Designing a minibinder against a phage-associated protein

A phenylalanine on a loop of the target, a phage-associated protein from Pseudomonadota, meets side chains from two helices of the 79-residue starting minibinder. All structures and binding outcomes here are computed predictions, and none comes from an assay.

Target sequence: MYNTRHVLNTLLQRAFKEGRTDVSPMKAQKLLFYTHGWHLATTGHPAIEHNFDVWQFGPVVPDLYHDLKHFGSGPVSSYVKNPFEDKPFVVNPMKKALYESLDIAWEKYIGIPAVNLSAMTHEVGSPWDVARRQGLSTIPNALIRDYFVRSASR

Starting binder: RRRRRRRLLRRLLRLLELVFERLFARYGDDDDDDSEESRDEARAFEIWVRAFRAGPDEDGADDDDLDFLERVIARVLRQ

Folding the sequences together gives this model.
């Protein structure tokens, strides 16, 4: 697994290179969730070190929510960093499994509006739905892995 | 009449997309907001999800749903 902010920045770097203006804080959270899910399915290991929390609009990493809050509902237009880092970082491009998981998530989800991605995380039996019904505040990675493994075999 | 209601629903669903992005941007704490407003917003999102999945040619919301969605939209956009 990798530093959560570095994975988000890797996602943002691609958005910036493509000239996208449609990656809001909400969309960034969902794209990160799907990158994490496909990484779990393909490697058995989490992509990010934080857990996703069970929020009304789907899975959210709270620390990243606060990092991105100042963008409002507009595009995320700058990288994030830990206060103790000198500058923002991306994940090393030699980390092939992470970049492949990002490629999968980008191809499948980048064209889907944030609110629709959020609705997709509410599907009956989804990791968010199961965690919510169990009264959990965070979504266990095991639920995410099992869901995405099932999605990969379709 | 059904066509007219479907057009209204599509317009309301687009407005709700703006509303939900705005609501997401305002959340700072996800576990201490158990107000009637918060429950209404969650219900509106559920109606939105159902209507969007139903597709453009199906009735995804009844008249009571439409009245409710209009009230939620008006309340959120007023704030």
């Amino acid at each position: 697994m990798y530093n959560t902010r570095h994975v988000l920045n890797t996602l943002l770097q691609r958005a910036f290179k493509e000239g996208r203006t449609d990656v809001s804080p909400m969309k960034a959270q969902k794209l990160l969730f799907y990158t994490h899910g496909w990484h779990l399915a393909t490697t058995g290991h989490p992509a990010i070190e934080h857990n996703f929390d069970v929020w009304q609009f789907g899975p959210v990493v709270p620390d990243l929510y606060h990092d991105l809050k100042h963008f409002g509902s507009g595009p995320v237009s700058s990288y994030v960093k830990n206060p103790f880092e000198d500058k923002p970082f991306v994940v090393n491009p030699m980390k092939k499994a992470l970049y492949e998981s990002l490629d999968i998530a980008w191809e499948k989800y980048i064209g889907i509006p944030a609110v629709n991605l959020s609705a997709m995380t509410h599907e009956v039996g989804s990791p968010w739905d199961v965690a919510r019904r169990q009264g959990l505040s965070t979504i266990p990675n095991a639920l995410i892995r099992d869901y995405f493994v099932r999605s990969a075999s379709r | 009449r059904r066509r007219r209601r479907r057009r209204l629903l599509r317009r309301l669903l687009r407005l709700l997309e703006l509303v939900f992005e705005r609501l997401f941007a305002r959340y700072g704490d996800d576990d201490d907001d158990d107000s009637e407003e918060s429950r209404d917003e969650a219900r509106a999102f559920e109606i939105w999800v159902r209507a969007f999945r139903a597709g453009p040619d199906e009735d995804g919301a009844d008249d009571d749903d439409l009245d409710f969605l209009e009230r939620v939209i008006a309340r959120v956009l007023r704030q």

That target residue is Phe57, and around it sit the binder's Phe20, Leu23, Phe24 and Tyr27 from the first helix and Phe45 from the second. The first helix also reaches target Met26 and Tyr65, the second lies along the target helix bearing Val115, Asn116 and Ala119, and the connecting loop touches target Trp55. Each candidate modifies the best design so far, the incumbent, and is compared with it.

Candidate 1. F24M and R26W, both in the first helix, make the modelled interaction much weaker. Binder Phe24 rests against target Pro25, Met26, Phe57, Val60 and Tyr65, whereas Arg26 only grazes the target. The candidate cannot be placed reliably, so its contacts are unknown. Losing the well-packed ring is a plausible cause, although the replacements are not tested separately.

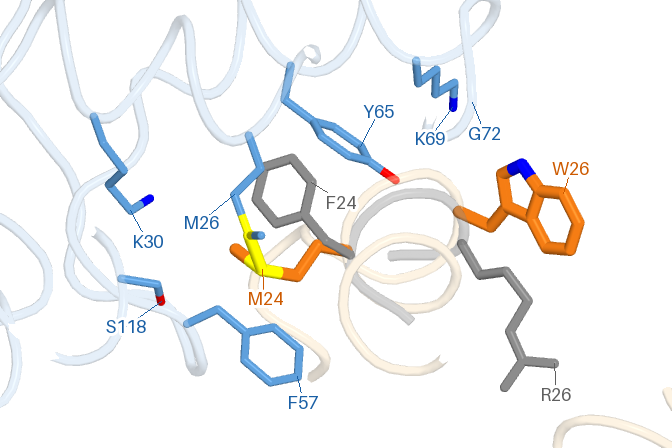
F24M and R26W near target Met26, Phe57, Tyr65 and Lys69, with old side chains gray, new ones orange and target residues blue. Here and below, any dashes link polar atoms that lie close in one sampled model; the text counts only contacts that most of the models share.

Candidate 2. R26K in the first helix and R53N in the second are disfavored by the calculation. Lysine, like arginine, skims target Tyr65 and Lys69. The shorter asparagine loses Arg53's hydrogen bond to the backbone of target Ala119, and binder Phe45 leaves target Ser118. Either loss may contribute.

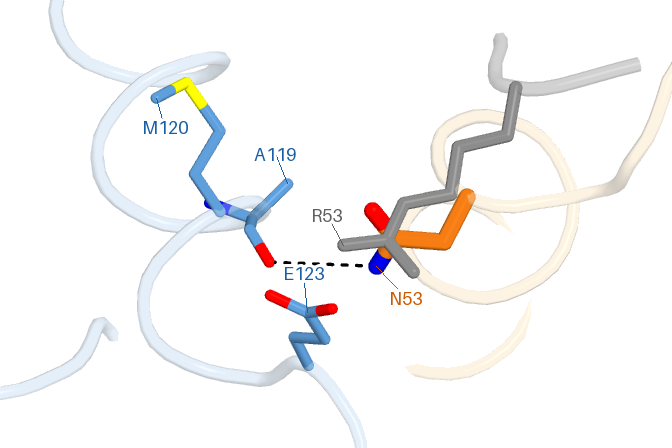
R53N beside target Ala119, Met120 and Glu123.

Candidate 3. With A25V in the first helix and R53S, the modelled interaction gets weaker. Serine makes no lasting contact in place of the bond to target Ala119. Valine still touches target Gly72 but loses alanine's backbone hydrogen bond to target Lys69, while binder Phe24 and Tyr27 lose theirs to target Tyr65. A branched side chain may fit this helix end poorly.

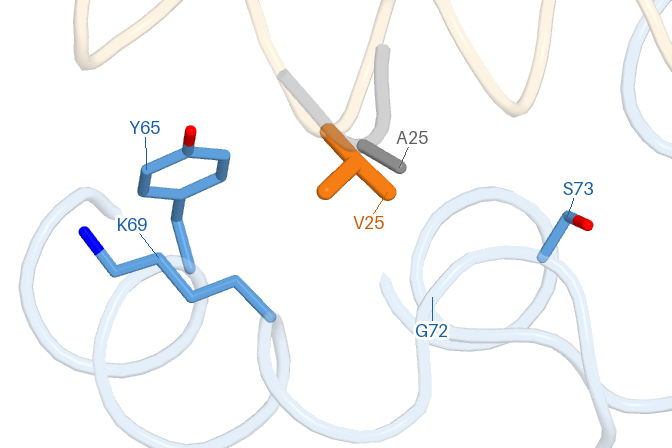
A25V beside target Tyr65, Lys69 and Gly72.

Candidate 4. F24Y, paired with E41V in the second helix, strengthens the modelled interaction, and both enter the incumbent. Tyrosine keeps the old ring's packing partners except target Val60. Where binder Glu41 only brushes target Gln56, valine settles against target Phe57. A nonpolar side chain plausibly suits that ring better than a carboxylate, but neither replacement can take sole credit.

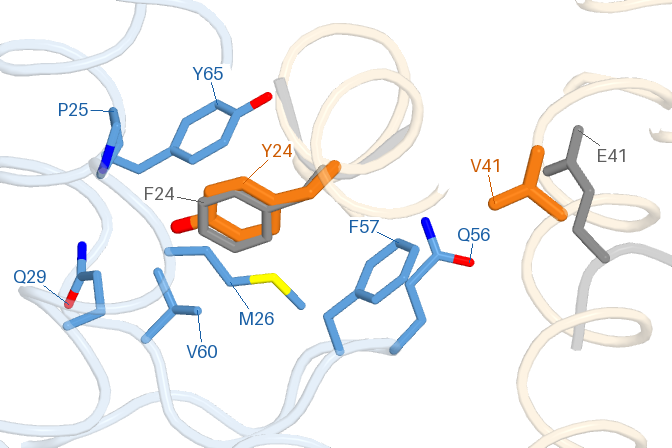
F24Y and E41V among target Met26, Gln56, Phe57 and Tyr65.

Candidate 5. V41Q and F45T, a turn apart on the second helix, are strongly disfavored by the calculation. Glutamine gives up valine's packing against target Phe57. Binder Phe45 spans target Phe57, Ser118 and His122, but threonine reaches only His122. Together, these polar replacements probably strip too much hydrophobic cover from the target's ring.

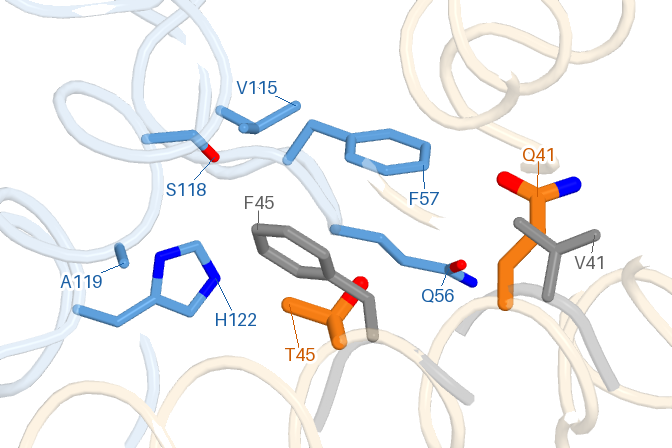
V41Q and F45T near target Gln56, Phe57, Ser118 and His122.

Candidate 6. D30L, alone in the loop, is favored by the calculation and carried forward. Aspartate touches target Trp55 and Gln56 and hydrogen-bonds to the latter's backbone; leucine instead lies against Gln56 and Phe57. Binder Asp29 also gains a hydrogen bond to target Trp55. The new nonpolar packing and adjusted loop apparently outweigh the lost bond.

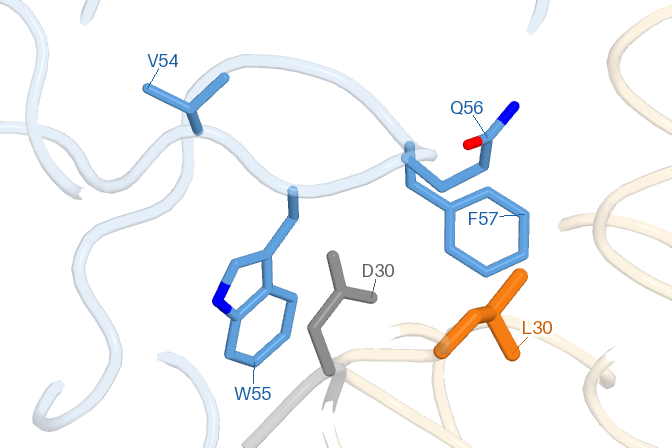
D30L beside target Trp55, Gln56 and Phe57.

Candidate 7. After W48Y in the second helix, the modelled interaction gets stronger, giving a new incumbent. Tryptophan leans on target Val115, Asn116 and Ala119. Tyrosine keeps Val115 and hydrogen-bonds to Asn116, while binder Phe20 regains contact with target Phe57. A smaller ring with a hydroxyl seems suited to this partly polar surface.

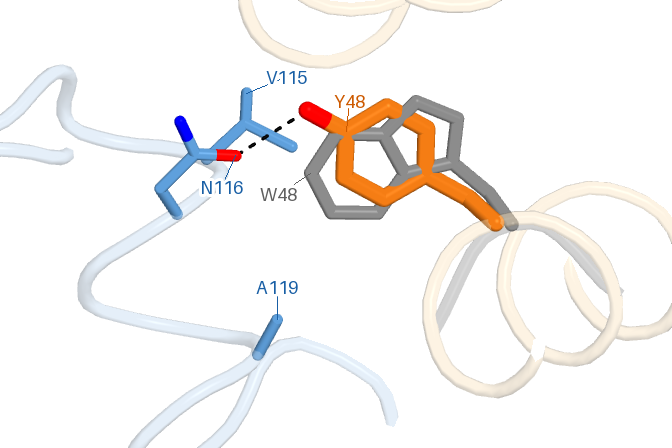
W48Y against target Val115, Asn116 and Ala119.

Candidate 8. E17M and L23A in the first helix are favored by the calculation, and both are kept. Glutamate contacts target Pro113, while methionine also reaches Val115. Alanine, like the leucine before it, hardly meets target Phe57. Removing a charge beside a nonpolar patch may help, though the two effects are not separated.

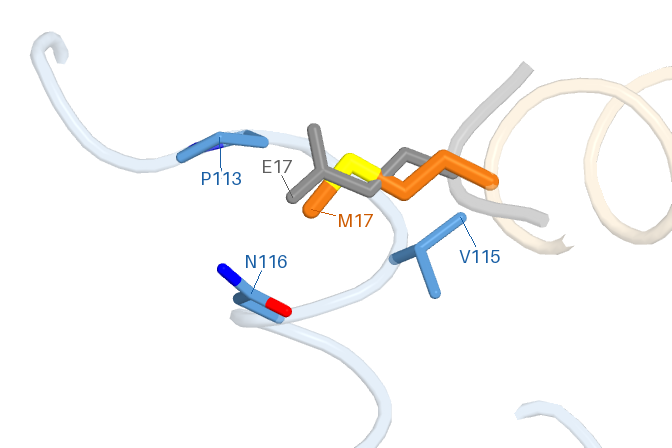
E17M beside target Pro113, Val115 and Asn116.

Candidate 9. D29N in the loop leaves the modelled interaction about the same, so the incumbent stays. Asparagine retains aspartate's packing against target Trp55 but loses the hydrogen bond to it, suggesting that this bond adds little.

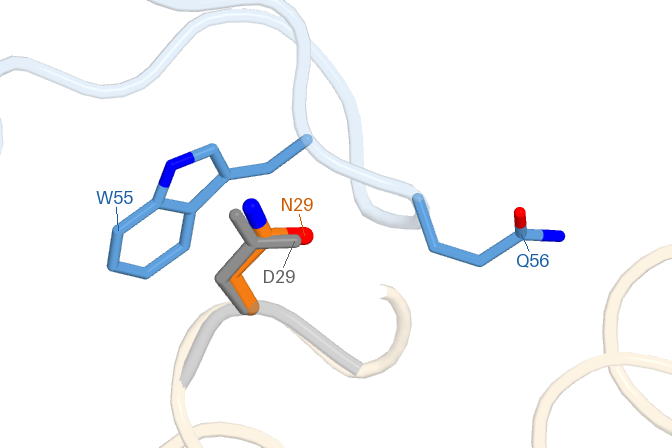
D29N beside target Trp55 and Gln56.

Candidate 10. M17Q and L18E in the first helix make little difference to the calculation and are not adopted. Glutamine holds target Val115 but releases Pro113. Binder Leu18 has no persistent partner, whereas glutamate hydrogen-bonds to target Ser73. These changes may cancel, or both may be minor.

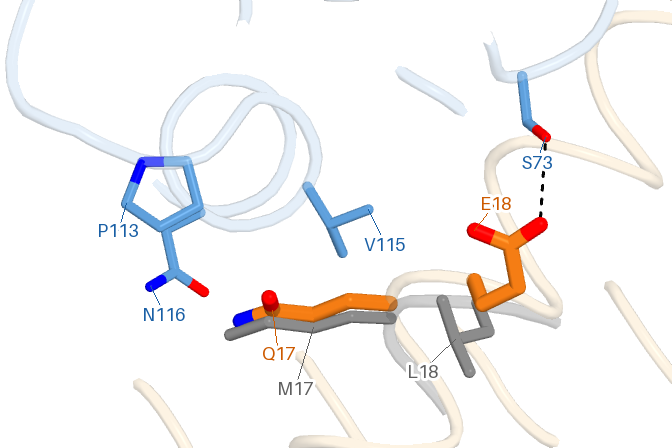
M17Q and L18E near target Ser73, Pro113 and Val115.

Candidate 11. M17Q with Y27L, at the end of the first helix, comes out roughly level with the incumbent, which remains. Glutamine again keeps only target Val115. Leucine, like tyrosine, merely grazes target Tyr65, so the ring at binder position 27 seems dispensable here.

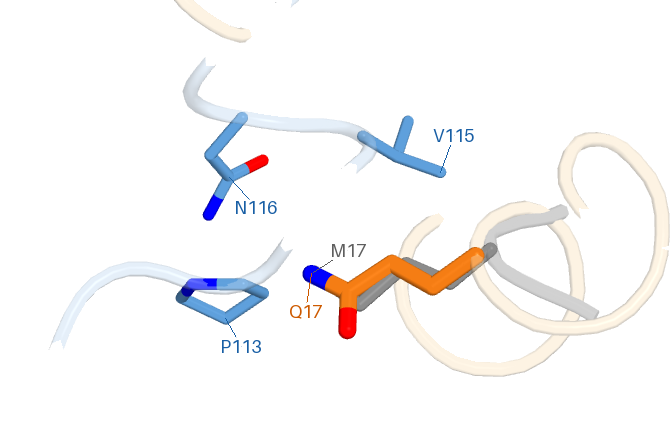
M17Q beside target Pro113, Val115 and Asn116.

Candidate 12. Combining Y27L with R53Q weakens the modelled interaction. Leucine now packs against target Trp55 and Phe57 and forms backbone hydrogen bonds to Tyr65 and Lys69. However, target Trp55 loses its packing with binder Tyr24 and its hydrogen bond with binder Asp29. Glutamine also drops Arg53's hydrogen bond, which in this incumbent goes to the backbone of target His122. Leucine's new contacts apparently do not repay these losses.

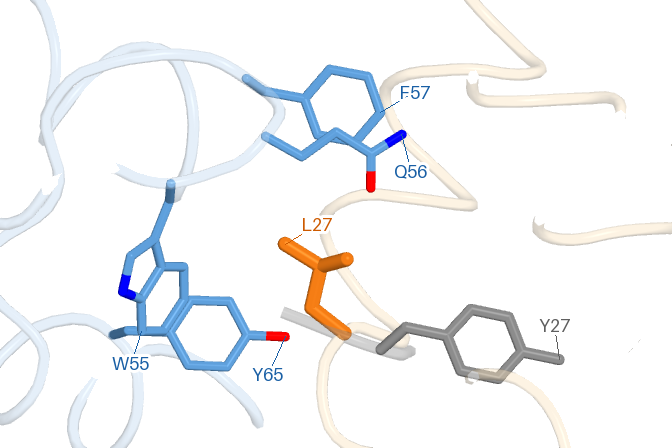
Y27L among target Trp55, Phe57 and Tyr65.

Candidate 13. D29S and Y48N are disfavored by the calculation. Serine still touches target Trp55 but forms no hydrogen bond. Asparagine scarcely reaches target Val115 and Ala119 and lacks tyrosine's bond to Asn116. Since D29N sheds the same Trp55 bond harmlessly, the missing ring is the likelier cause.

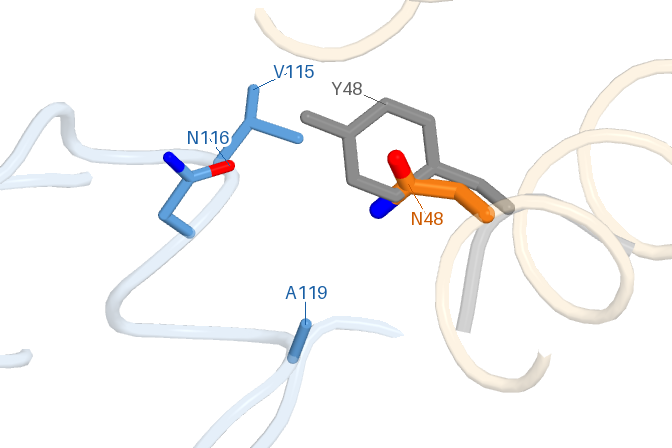
Y48N beside target Val115, Asn116 and Ala119.

Candidate 14. With L18E and R53Q, the modelled interaction is essentially unchanged, and neither is kept. Glutamate again bonds to target Ser73, while glutamine loses the bond to target His122. One may offset the other, or losing binder Arg53 may be costly only in certain combinations.

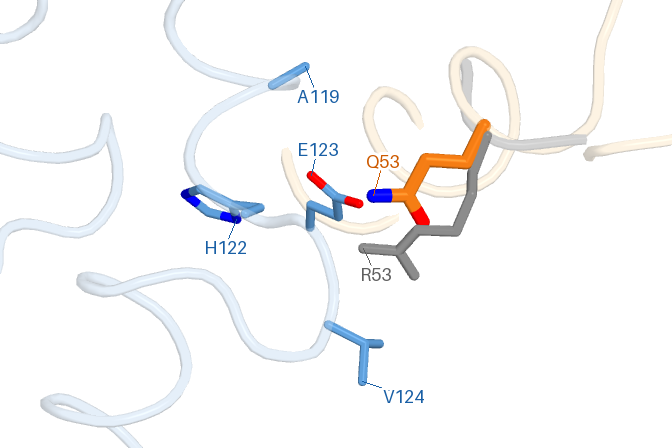
R53Q near target Ala119, His122 and Glu123.

Candidate 15. M17Q by itself is neutral in the calculation, and methionine stays. Contact with target Pro113 disappears while that with Val115 persists. The gain in candidate 8 therefore seems not to require methionine; it may reflect reaching Val115, removing the charge, or L23A.

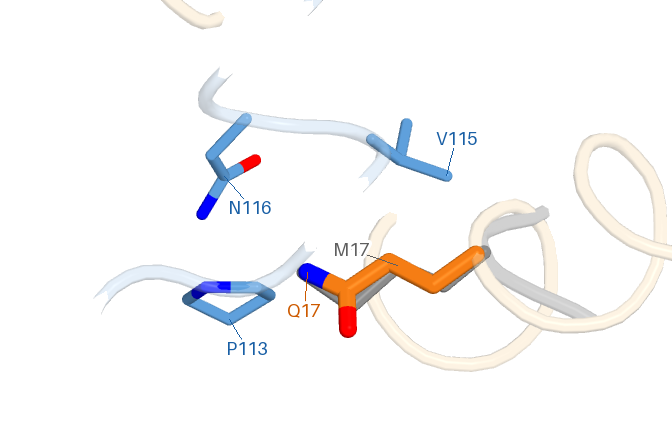
M17Q facing target Pro113, Val115 and Asn116.

Candidate 16. D32R reverses a loop charge without appreciably altering the modelled interaction, and is not retained. Neither side chain has a stable partner on the target, which probably explains the indifference.

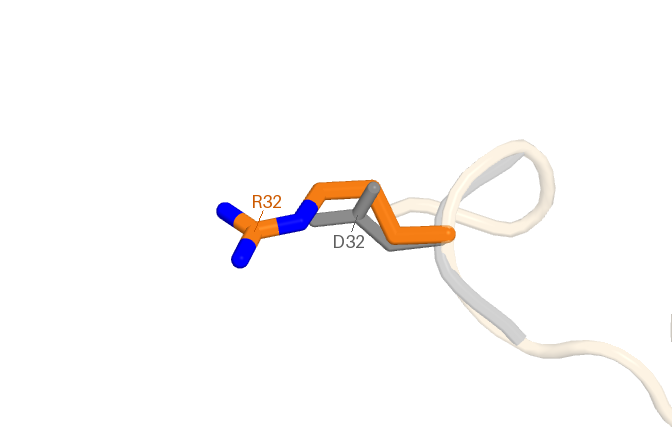
D32R, with no target residue near enough to draw.

Candidate 17. L15E in the first helix and M17Q leave the modelled interaction much as it is, and the incumbent stands. Binder position 15 makes no sustained target contact as leucine or glutamate, and glutamine repeats its tolerated loss of target Pro113.

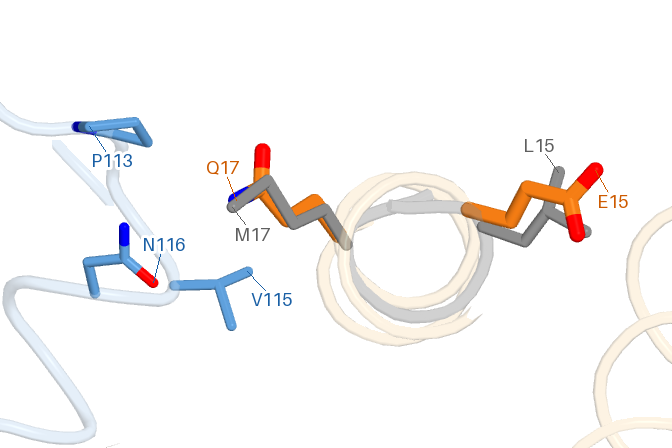
L15E and M17Q, shown with target Pro113, Val115 and Asn116.

The best design overall is candidate 8, whose modelled interaction is far stronger than the starting binder's and whose interface is confidently predicted. It carries E17M, L23A, F24Y, D30L, E41V and W48Y.

Final binder: RRRRRRRLLRRLLRLLMLVFERAYARYGDLDDDDSEESRDVARAFEIYVRAFRAGPDEDGADDDDLDFLERVIARVLRQ

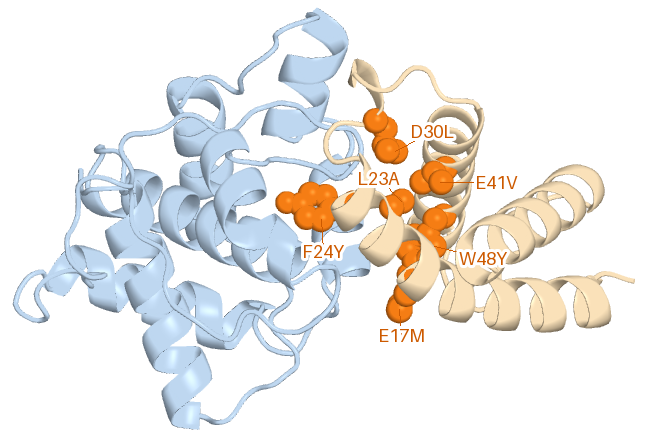
The final complex, with the target pale blue, the binder pale orange and side chains that differ from the start as orange spheres.

The predictions favor a binder that surrounds target Phe57 with hydrophobic side chains: aromatic rings at binder positions 20, 24 and 45, and leucine at 30. Along the target helix bearing Val115 and Ala119, they favor tyrosine at binder position 48, which both packs and hydrogen-bonds, with binder Val49 and Phe52 extending the contact. Only the gains from D30L and W48Y are isolated, and positions 20, 49 and 52 are never varied.

Arginine is the safer choice at binder position 53, where it reaches the target backbone. Position 17 accepts methionine or glutamine, and positions 15, 18 and 32 tolerate the charges tried. What the calculation most disfavors are the paired replacements that remove a ring at 24 or 45, followed by those that shrink Tyr48 or give up several hydrogen bonds around the end of the first helix along with Arg53.